Researcher: The binder covers a helical face of Darcynin, from Micromonosporaceae, along with the edge of a neighbouring strand. It is a nanobody of 112 residues.

Target sequence: MSDFEPAVTAFILLKTNRAWLELSVPERVAAFRESVLPAIEDKAKDVRWRYYDTEFYTARVTDIWVWEARDHDAFQLVIEALRETPFWDHYFEVVEILVGVENGYAKHYGADLPMTVNA

Starting nanobody: EVQLVESGGGLVQAGGSLRLSCVASGISLGGHYTAWYRQPPGNERDWVATILAIGTEYADSVKGRFTVSRDNAKNTLYLQMNSLEPEDTATYYCWDLQGAIWGQGTLVTVSS

Here is the predicted structure of the unmutated complex.
């Protein structure tokens, strides 16, 4: 069940580097298995992520990783771990990280405002 | 409840083939890190194959003989095992990163 209400959502804006483009498909999967997997596997129930290809829509950014975290501690631990992998500033340039709270304005001014997460 | 259920194991002669299935419930397998592992009798669990949205990777010992695939509509992970050898004898498990969960395993026995 991956239906926790996230405390934070991050949009990690990425640009593909040549180091990534030079990997074969199996090498890219191996890179994920050897670096990203051990970095996040013990927190996998507290976060979820989606991956978007954006190269057809903007020239500066090729990919967006969207991460939702159950709480700020889970988010911080995952980001700290990801920064130690080759995915952070070697295979991809981290162009920008945008962080927000879903419906933060609504939560601030009242509990009666709609907060709908329809799956 | 998140659950993975493996099936398709059995007894097969060397050189034969089997297809294993892993059906997920409570989570979606689509686009996520999902993998097959195996545990030979009396030994530790070894990685066999991984599937991600960007592709697949295989352990050297099974490369060219095994193929992992996923049917997102059926929420099912498959392992096609060809040219089986006695050394492939093991309990086979699927694992999913998002659910952080193992299946119960399915036994494959390869006789000479």
């Amino acid at each position: 069940m991956s239906d926790f209400e996230p405390a934070v959502t991050a949009f990690i804006l990425l640009k593909t580097n040549r180091a990534w483009l030079e990997l074969s498909v199996p090498e890219r999967v191996a890179a994920f298995r050897e670096s990203v997997l051990p970095a996040i596997e013990d927190k996998a129930k507290d976060v979820r992520w989606r991956y978007y290809d954006t190269e057809f829509y903007t020239a500066r950014v090729t990919d967006i990783w969207v991460w939702e975290a159950r709480d700020h501690d889970a988010f911080q631990l995952v980001i700290e771990a990801l920064r130690e992998t080759p995915f952070w500033d070697h295979y991809f340039e981290v162009v920008e990280i945008l962080v927000g709270v879903e419906n933060g304005y609504a939560k601030h001014y009242g509990a009666d405002l709609p907060m709908t997460v329809n799956a | 409840e998140v659950q993975l259920v493996e099936s398709g194991g059995g007894l097969v002669q060397a050189g034969g083939s089997l297809r294993l299935s892993c059906v997920a419930s409570g989570i979606s397998l689509g686009g996520h890190y999902t993998a097959w592992y195996r545990q030979p009798p009396g030994n530790e669990r070894d990685w066999v194959a991984t599937i991600l949205a960007i592709g697949t990777e295989y352990a050297d010992s099974v490369k060219g003989r095994f193929t992992v695939s996923r049917d997102n509509a059926k929420n099912t992970l498959y392992l096609q095992m060809n040219s089986l050898e006695p050394e492939d004898t093991a309990t086979y498990y699927c694992w999913d990163l998002q659910g952080a969960i193992w299946g119960q395993g399915t036994l494959v026995t390869v006789s000479s």

How do the two meet?

Modeller: All structures and binding effects here are predictions from modelled interfaces, not measurements. Numbering is sequential along each chain, rather than by an antibody scheme.

The binder's CDR2 covers the target's Trp20, Arg28, Val29, Ala30 and Phe32. Tyr33 of CDR1 lies against target Phe32, Arg33 and Leu37, and framework Trp47 also meets Arg33. CDR3 continues along the helical face and reaches the strand at target Val47 and Arg48. Every substitution is in the nanobody and is made on the parent, the best design so far.

Researcher: What does His32→Tyr + Leu52→Arg + Leu97→Met do?

Modeller: It ranks far lower than the starting design. In the parent, His32 grazes target Trp49, Leu52 rests on target Val29 and Phe32, and Leu97 lies against target Leu37, Ile40, Glu41 and Ala44. The new design has no reliable placement. A charged arginine plausibly suits that nonpolar CDR2 contact poorly, though the three changes cannot be separated.

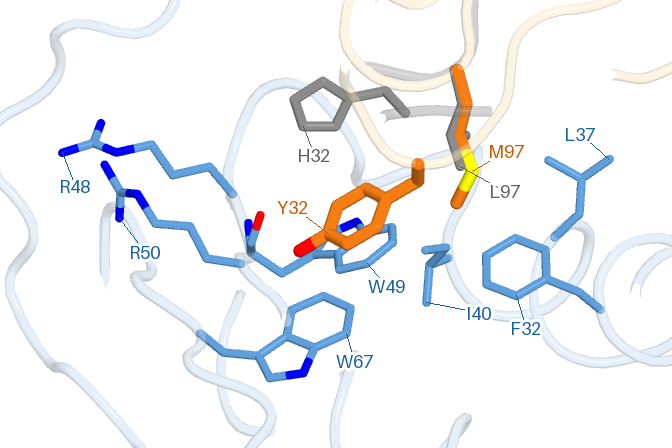
Leu97→Met and His32→Tyr overlaid on the parent's pose near target Leu37, Ile40 and Trp49, with old side chains gray, new ones orange and target residues blue. Dashes in these pictures mark polar contacts in a single prediction; the discussion ignores those that don't recur across predictions.

Researcher: And Gly26→Phe + Thr50→Tyr + Leu97→Ile?

Modeller: This design ranks lower. The nanobody docks differently: Tyr50 meets target His72, whereas Thr50 touches Val29, and Phe26 loses the glycine's faint contact with target Met1. The binder's Ile97 moves to target Phe75, Ile79, Ile97 and Val99, with a backbone hydrogen bond to Arg83. Finding another hydrophobic patch evidently does not compensate for the move.

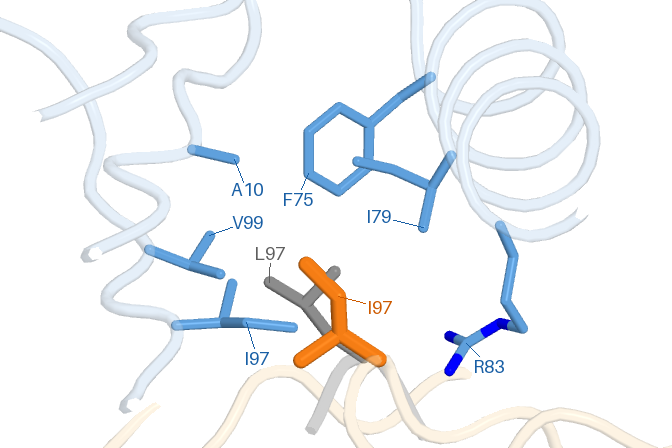
Leu97→Ile near target Phe75, Ile79 and Val99, with the parent overlaid on this design's pose.

Researcher: How about Thr34→His + Leu52→Gly + Gln98→Met?

Modeller: Affinity is expected to fall sharply, and no dependable pose emerges. Thr34 has no lasting target contact to lose. Glycine, however, removes the side chain covering target Val29 and Phe32, and methionine lacks the amide with which Gln98 can hydrogen-bond to the backbone of target Val47. Either loss could matter.

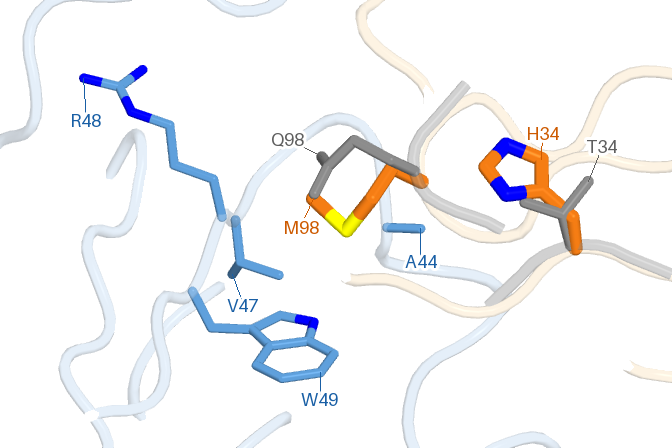
Gln98→Met and Thr34→His overlaid on the parent's pose, with target Val47, Arg48 and Trp49.

Researcher: What happens with Gly30→Ser + His32→Asn + Glu57→Asp?

Modeller: It ranks higher and becomes the parent. Neither Ser30 nor Asn32 in CDR1 makes a steady target contact. In CDR2, Glu57 touches target Val29 and Ala30 and forms a salt bridge with Arg33, while the shorter Asp57 sits against Pro26 and Val29 without that bridge. The ion pair therefore seems dispensable, but the contacts do not explain the gain.

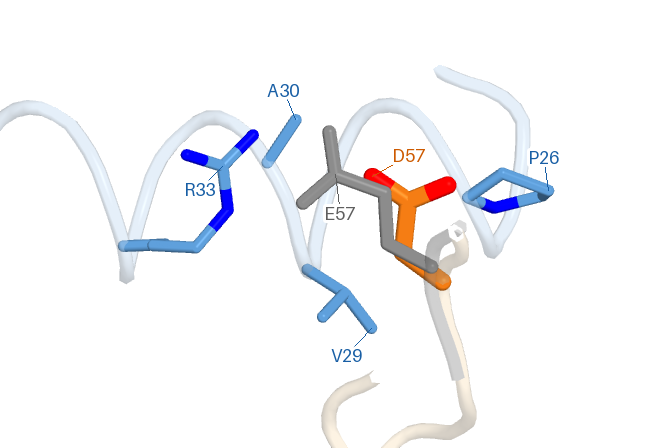
Glu57→Asp beside target Pro26, Val29, Ala30 and Arg33.

Researcher: From that parent, what about Gly55→Lys + Leu97→Phe?

Modeller: The design ranks much lower. The parent's Leu97 nestles among target Phe32, Leu37, Ile40, Glu41 and Trp49, and its Gly55 skims Val25 and Val29. In the altered pose, Phe97 lies against target Ile79, Ile97 and Val99, and Lys55 only brushes Gly104. One or both larger residues may not fit the original site.

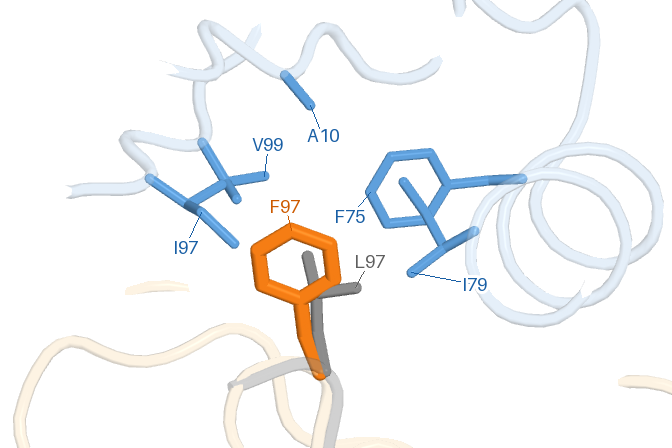
Leu97→Phe near target Ile79, Ile97 and Val99, with the parent overlaid on this design's pose.

Researcher: And Ile54→Met + Gly55→Leu + Ala100→Val?

Modeller: These are expected to reduce affinity greatly, and the complex cannot be placed with confidence. In the parent, Ile54 fits against target Trp20, Arg28 and Val29, and Ala100 in CDR3 touches target Lys45. The replacements are all hydrophobic, so shape or backbone freedom may be the issue: methionine lacks isoleucine's branch, and leucine cannot adopt all of glycine's conformations.

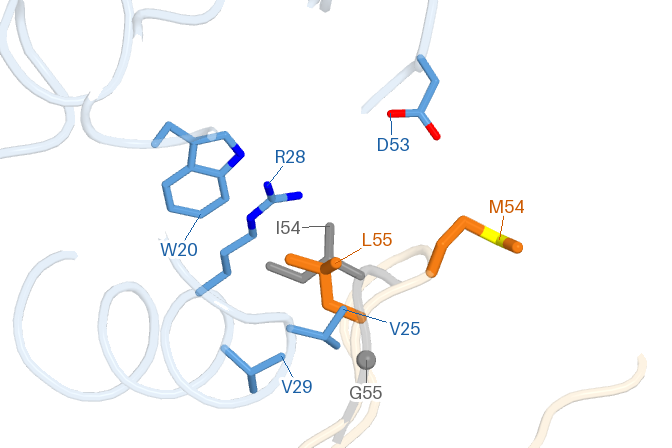
Ile54→Met and Gly55→Leu with target Trp20, Val25, Arg28 and Val29.

Researcher: What about Leu52→Met + Asp57→Leu?

Modeller: The pair is expected to enhance affinity, and this design is now the parent. Leu52 in the previous parent reaches only target Phe32, whereas Met52 spans Val29 and Phe32. Leu57 keeps the aspartate's contacts with target Pro26 and Val29 and adds Ala30. The binder's Val2 also gains a contact with target Met1. Fuller nonpolar cover of this helix is a likely reason, though neither substitution can be credited alone.

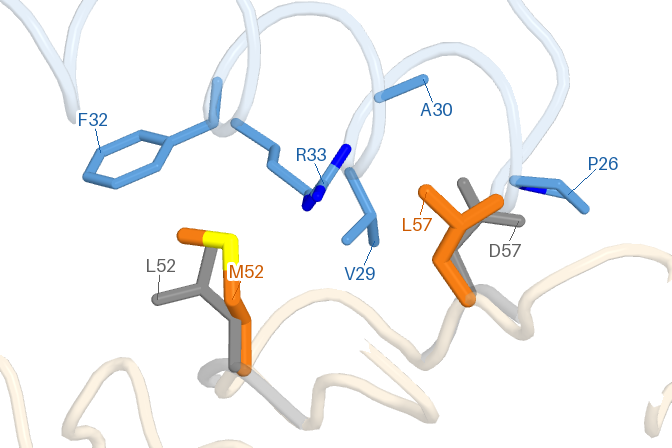
Asp57→Leu and Leu52→Met beside target Pro26, Val29, Ala30 and Phe32.

Researcher: How does Thr50→Pro + Gly55→Ala fare?

Modeller: It ranks far below the parent, with no trustworthy pose. Both original residues border target Val29, Gly55 only lightly. Proline removes a backbone hydrogen-bond donor, and even alanine restricts a glycine position, so a distorted CDR2 is one possible explanation.

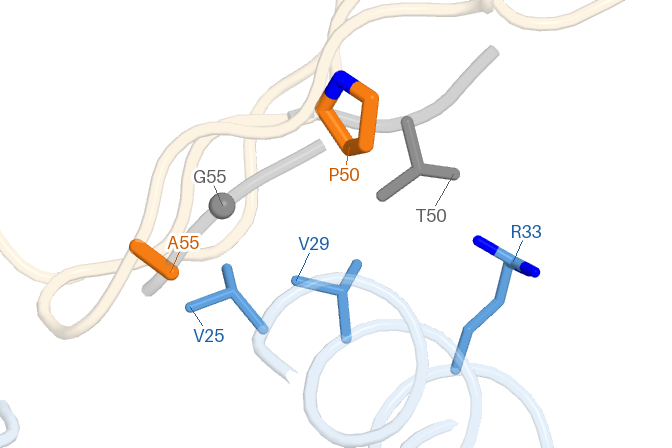
Gly55→Ala and Thr50→Pro with target Val25, Val29 and Arg33.

Researcher: And Met52→Ser + Leu57→Glu + Gln98→Met?

Modeller: A large loss of affinity is predicted. The nanobody shifts, leaving Ser52 without a steady partner and Glu57 hydrogen-bonded to target His72. The parent's Gln98 bonds to the backbone of target Val47 and Trp49 and leans on Arg48; Met98 instead touches target Ile97 and bonds through its backbone to Arg83. The starting design accommodates Glu57, so I suspect the other two more.

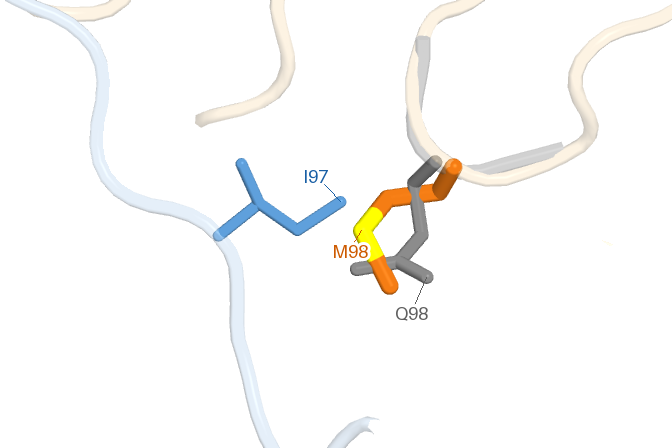
Gln98→Met near target Ile97, with the parent overlaid on this design's pose.

Researcher: What does Leu57→Gln + Trp95→Tyr give?

Modeller: A much lower rank, in a different pose. Gln57 trades the nonpolar contacts at target Pro26, Val29 and Ala30 for a hydrogen bond to His72. In CDR3, Trp95 rests on target Leu37, but Tyr95 merely grazes Gln76, Ile79 and Glu80. The smaller, more polar ring may cover that leucine less well.

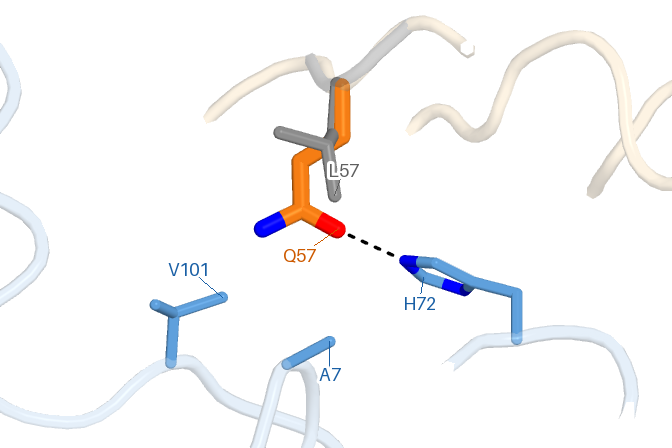
Leu57→Gln near target His72 and Val101, with the parent overlaid on this design's pose.

Researcher: How about Gly55→Phe + Leu57→Ala + Gln98→Tyr?

Modeller: This ranks far lower, and its placement is uncertain. Phenylalanine adds bulk beside target Val25 and Val29, while alanine offers less surface to Pro26 and Ala30. Tyrosine is unlikely to reproduce glutamine's hydrogen bonds to the target strand. Any of these could contribute.

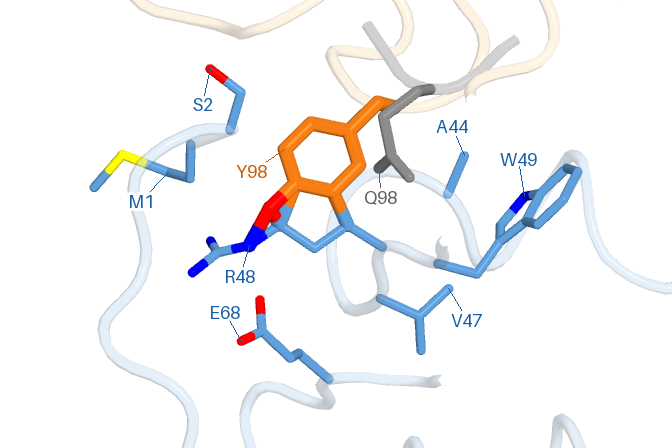
Gln98→Tyr with target Val47, Arg48 and Trp49.

Researcher: And Ile54→Met + Leu57→Asn?

Modeller: Predicted affinity drops steeply. The pose changes, with Met54 holding no steady contact and Asn57 just reaching target His72. The parent's two branched side chains both meet target Val29, so replacing them together may loosen CDR2's hold on that helix.

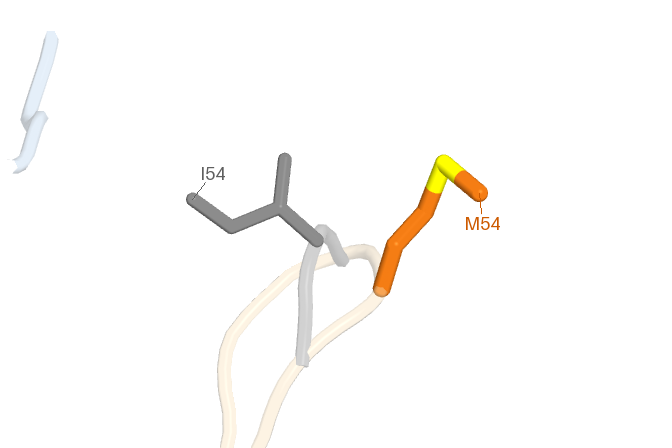
Ile54→Met with the parent overlaid on this design's pose, and no target residue close enough to draw.

Researcher: What about Tyr33→Lys + Ile54→Asn?

Modeller: The design falls far down the ranking and yields no credible pose. Tyr33 spreads its ring over target Phe32, Arg33 and Leu37, where lysine would bring a positive charge close to the arginine. Asn54 would put a polar amide against target Trp20 and Val29. Both look chemically ill suited.

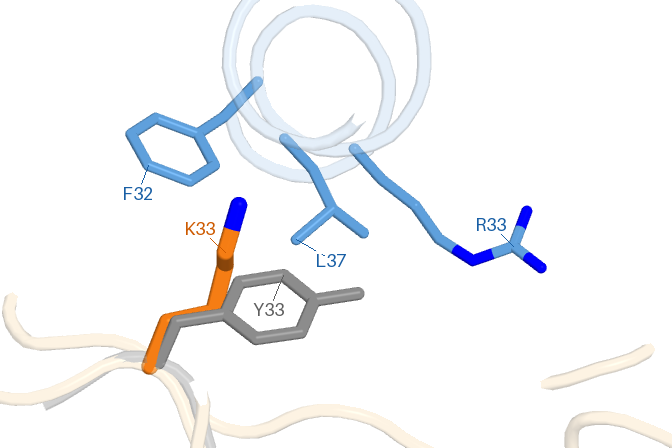
Tyr33→Lys overlaid on the parent's pose, with target Phe32, Arg33 and Leu37.

Researcher: And Gln98→Met + Gly99→Ala?

Modeller: They are expected to reduce affinity substantially. The nanobody relocates, and Met98 again meets target Ile97 and Arg83. Ala99 brushes that arginine, whereas Gly99 brushes target Met1. With CDR2 unchanged, this points to the importance of CDR3, perhaps through glutamine's bonds to the strand, though losing glycine's flexibility could also matter.

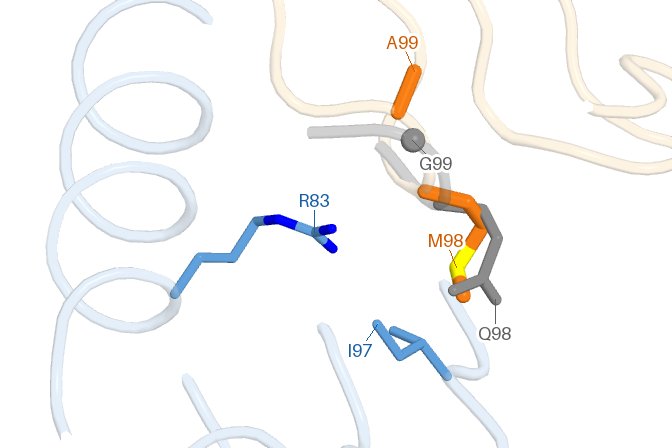
Gln98→Met and Gly99→Ala near target Arg83 and Ile97, with the parent overlaid on this design's pose.

Researcher: What happens with Met52→Phe + Ile54→Met + Ala100→Leu?

Modeller: It ranks much lower. In the new pose, neither Phe52 nor Met54 keeps a steady target contact. The parent's Ala100 touches target Ala44, while Leu100 lies against Arg83 and Trp88, with a backbone hydrogen bond to the arginine. Hydrophobic character alone does not seem to preserve the fit.

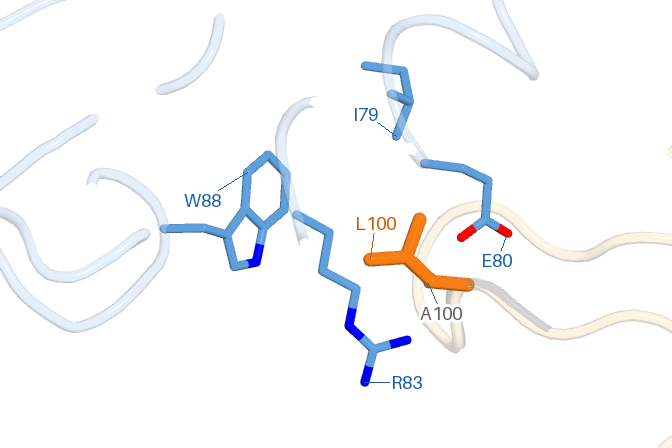
Ala100→Leu near target Arg83 and Trp88, with the parent overlaid on this design's pose.

Researcher: How does Ile27→Trp + Met52→Tyr compare?

Modeller: It ranks far beneath the parent and docks differently. Ile27 in CDR1 touches target Met1, but Trp27 finds no lasting partner. Tyr52 meets target Val101 instead of Val29 and Phe32. A rigid ring may be unable to follow the surface as methionine does.

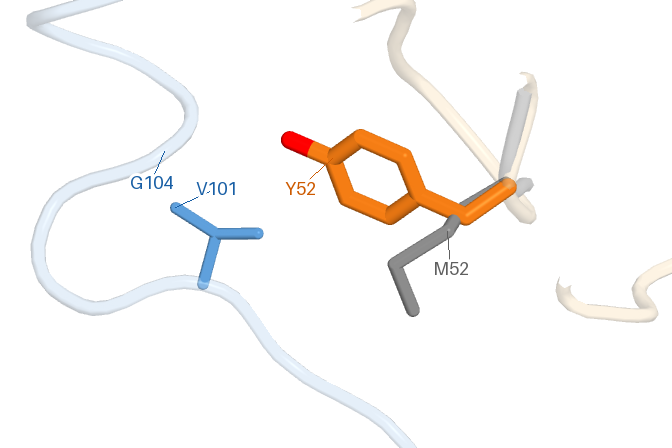
Met52→Tyr near target Val101 and Gly104, with the parent overlaid on this design's pose.

Researcher: And Ile27→Phe + Leu57→Trp?

Modeller: Affinity is expected to decline. Phe27 loses the contact with target Met1, and in the shifted pose Trp57 rests on target Val101. The small side chains of target Pro26, Val29 and Ala30 may suit leucine better than a broad indole, but the CDR1 change could equally be responsible.

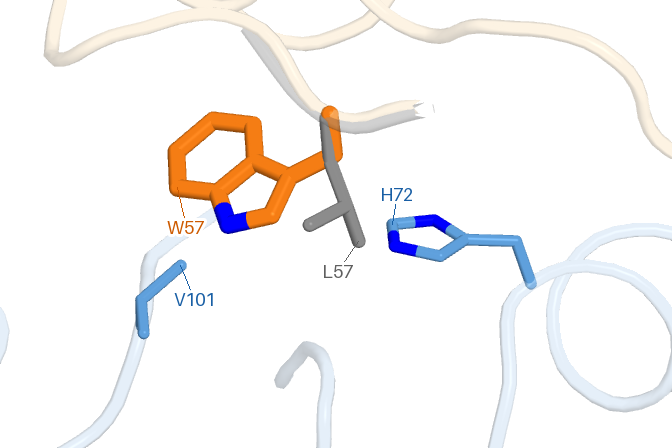
Leu57→Trp near target His72 and Val101, with the parent overlaid on this design's pose.

Researcher: What about Tyr33→Arg + Met52→Gly + Leu97→Phe?

Modeller: This design ranks far lower, without a convincing pose. All three parent residues touch target Phe32. Glycine would strip away part of that cover, phenylalanine might crowd the space beside target Leu37 and Ile40, and the new arginine could be repelled by the target's own Arg33.

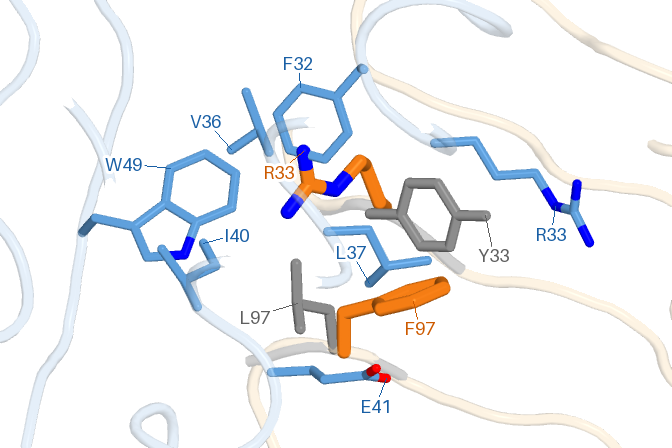
Leu97→Phe and Tyr33→Arg overlaid on the parent's pose, with target Phe32, Arg33, Leu37 and Ile40.

Researcher: And Met52→Thr + Leu57→Ser + Gln98→Asn?

Modeller: A large reduction in affinity is expected. The nanobody moves, Thr52 has no steady contact, and Ser57 and Asn98 only skim target His72 and Arg83, respectively. The small polar CDR2 residues offer less hydrophobic cover. Asparagine keeps glutamine's amide but is one carbon shorter, perhaps too short to reach the target strand.

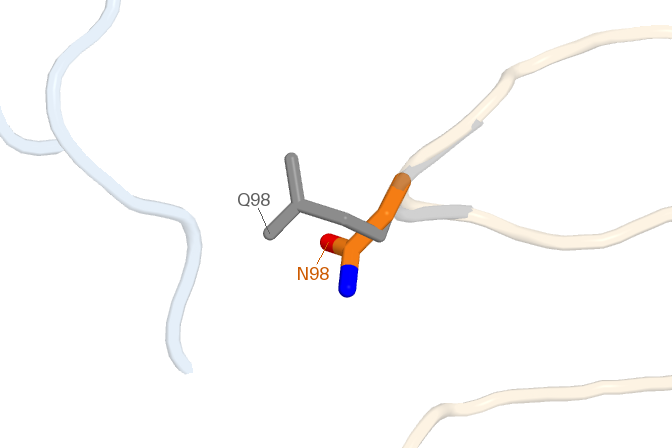
Gln98→Asn with the parent overlaid on this design's pose, and no target residue close enough to draw.

Researcher: Which design is best overall?

Modeller: The one carrying Gly30→Ser + His32→Asn + Leu52→Met + Glu57→Leu, with position 57 changed by way of aspartate. It ranks far higher than the start, and its predicted interface is moderately confident.

Final nanobody: EVQLVESGGGLVQAGGSLRLSCVASGISLSGNYTAWYRQPPGNERDWVATIMAIGTLYADSVKGRFTVSRDNAKNTLYLQMNSLEPEDTATYYCWDLQGAIWGQGTLVTVSS

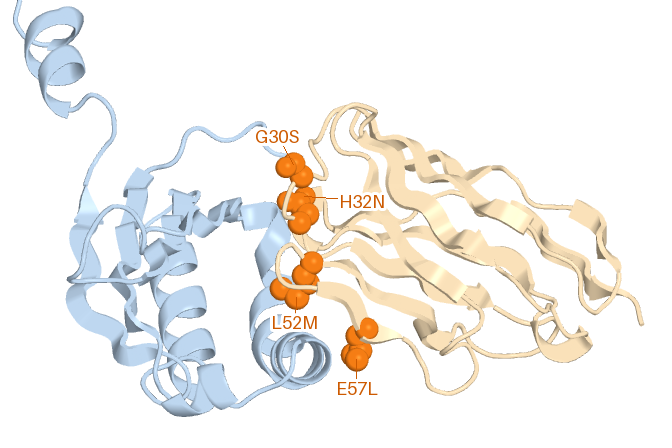
The whole final complex, with the target pale blue, the binder pale orange and side chains that differ from the start as orange spheres.

Researcher: What does this target want from a binder?

Modeller: The predictions favor closely fitted, mostly nonpolar cover of the helical face. Around target Val29, that means a flexible Met52, branched Ile54 and Leu57, and a small Thr50, with glycine kept at 55. A salt bridge to target Arg33 appears unnecessary.

They also favor aromatic Tyr33, Trp47 and Trp95 over the stretch containing target Phe32, Arg33 and Leu37, with Leu97 among Phe32, Leu37, Ile40 and Trp49. At the strand edge, the preference is for Gln98, whose amide can reach the backbone of target Val47 and Trp49.

Because the substitutions come in groups, the cautions are inferences. The predictions argue against positive charge at binder positions 33 and 52, small or aromatic residues at 52, added bulk at 55, and replacing Ile54, Leu97 or Gln98 even with something similar. Every design that moves the nanobody toward target His72, Ile79, Arg83 or Val101 ranks lower, so they favor improving the fit where it already sits.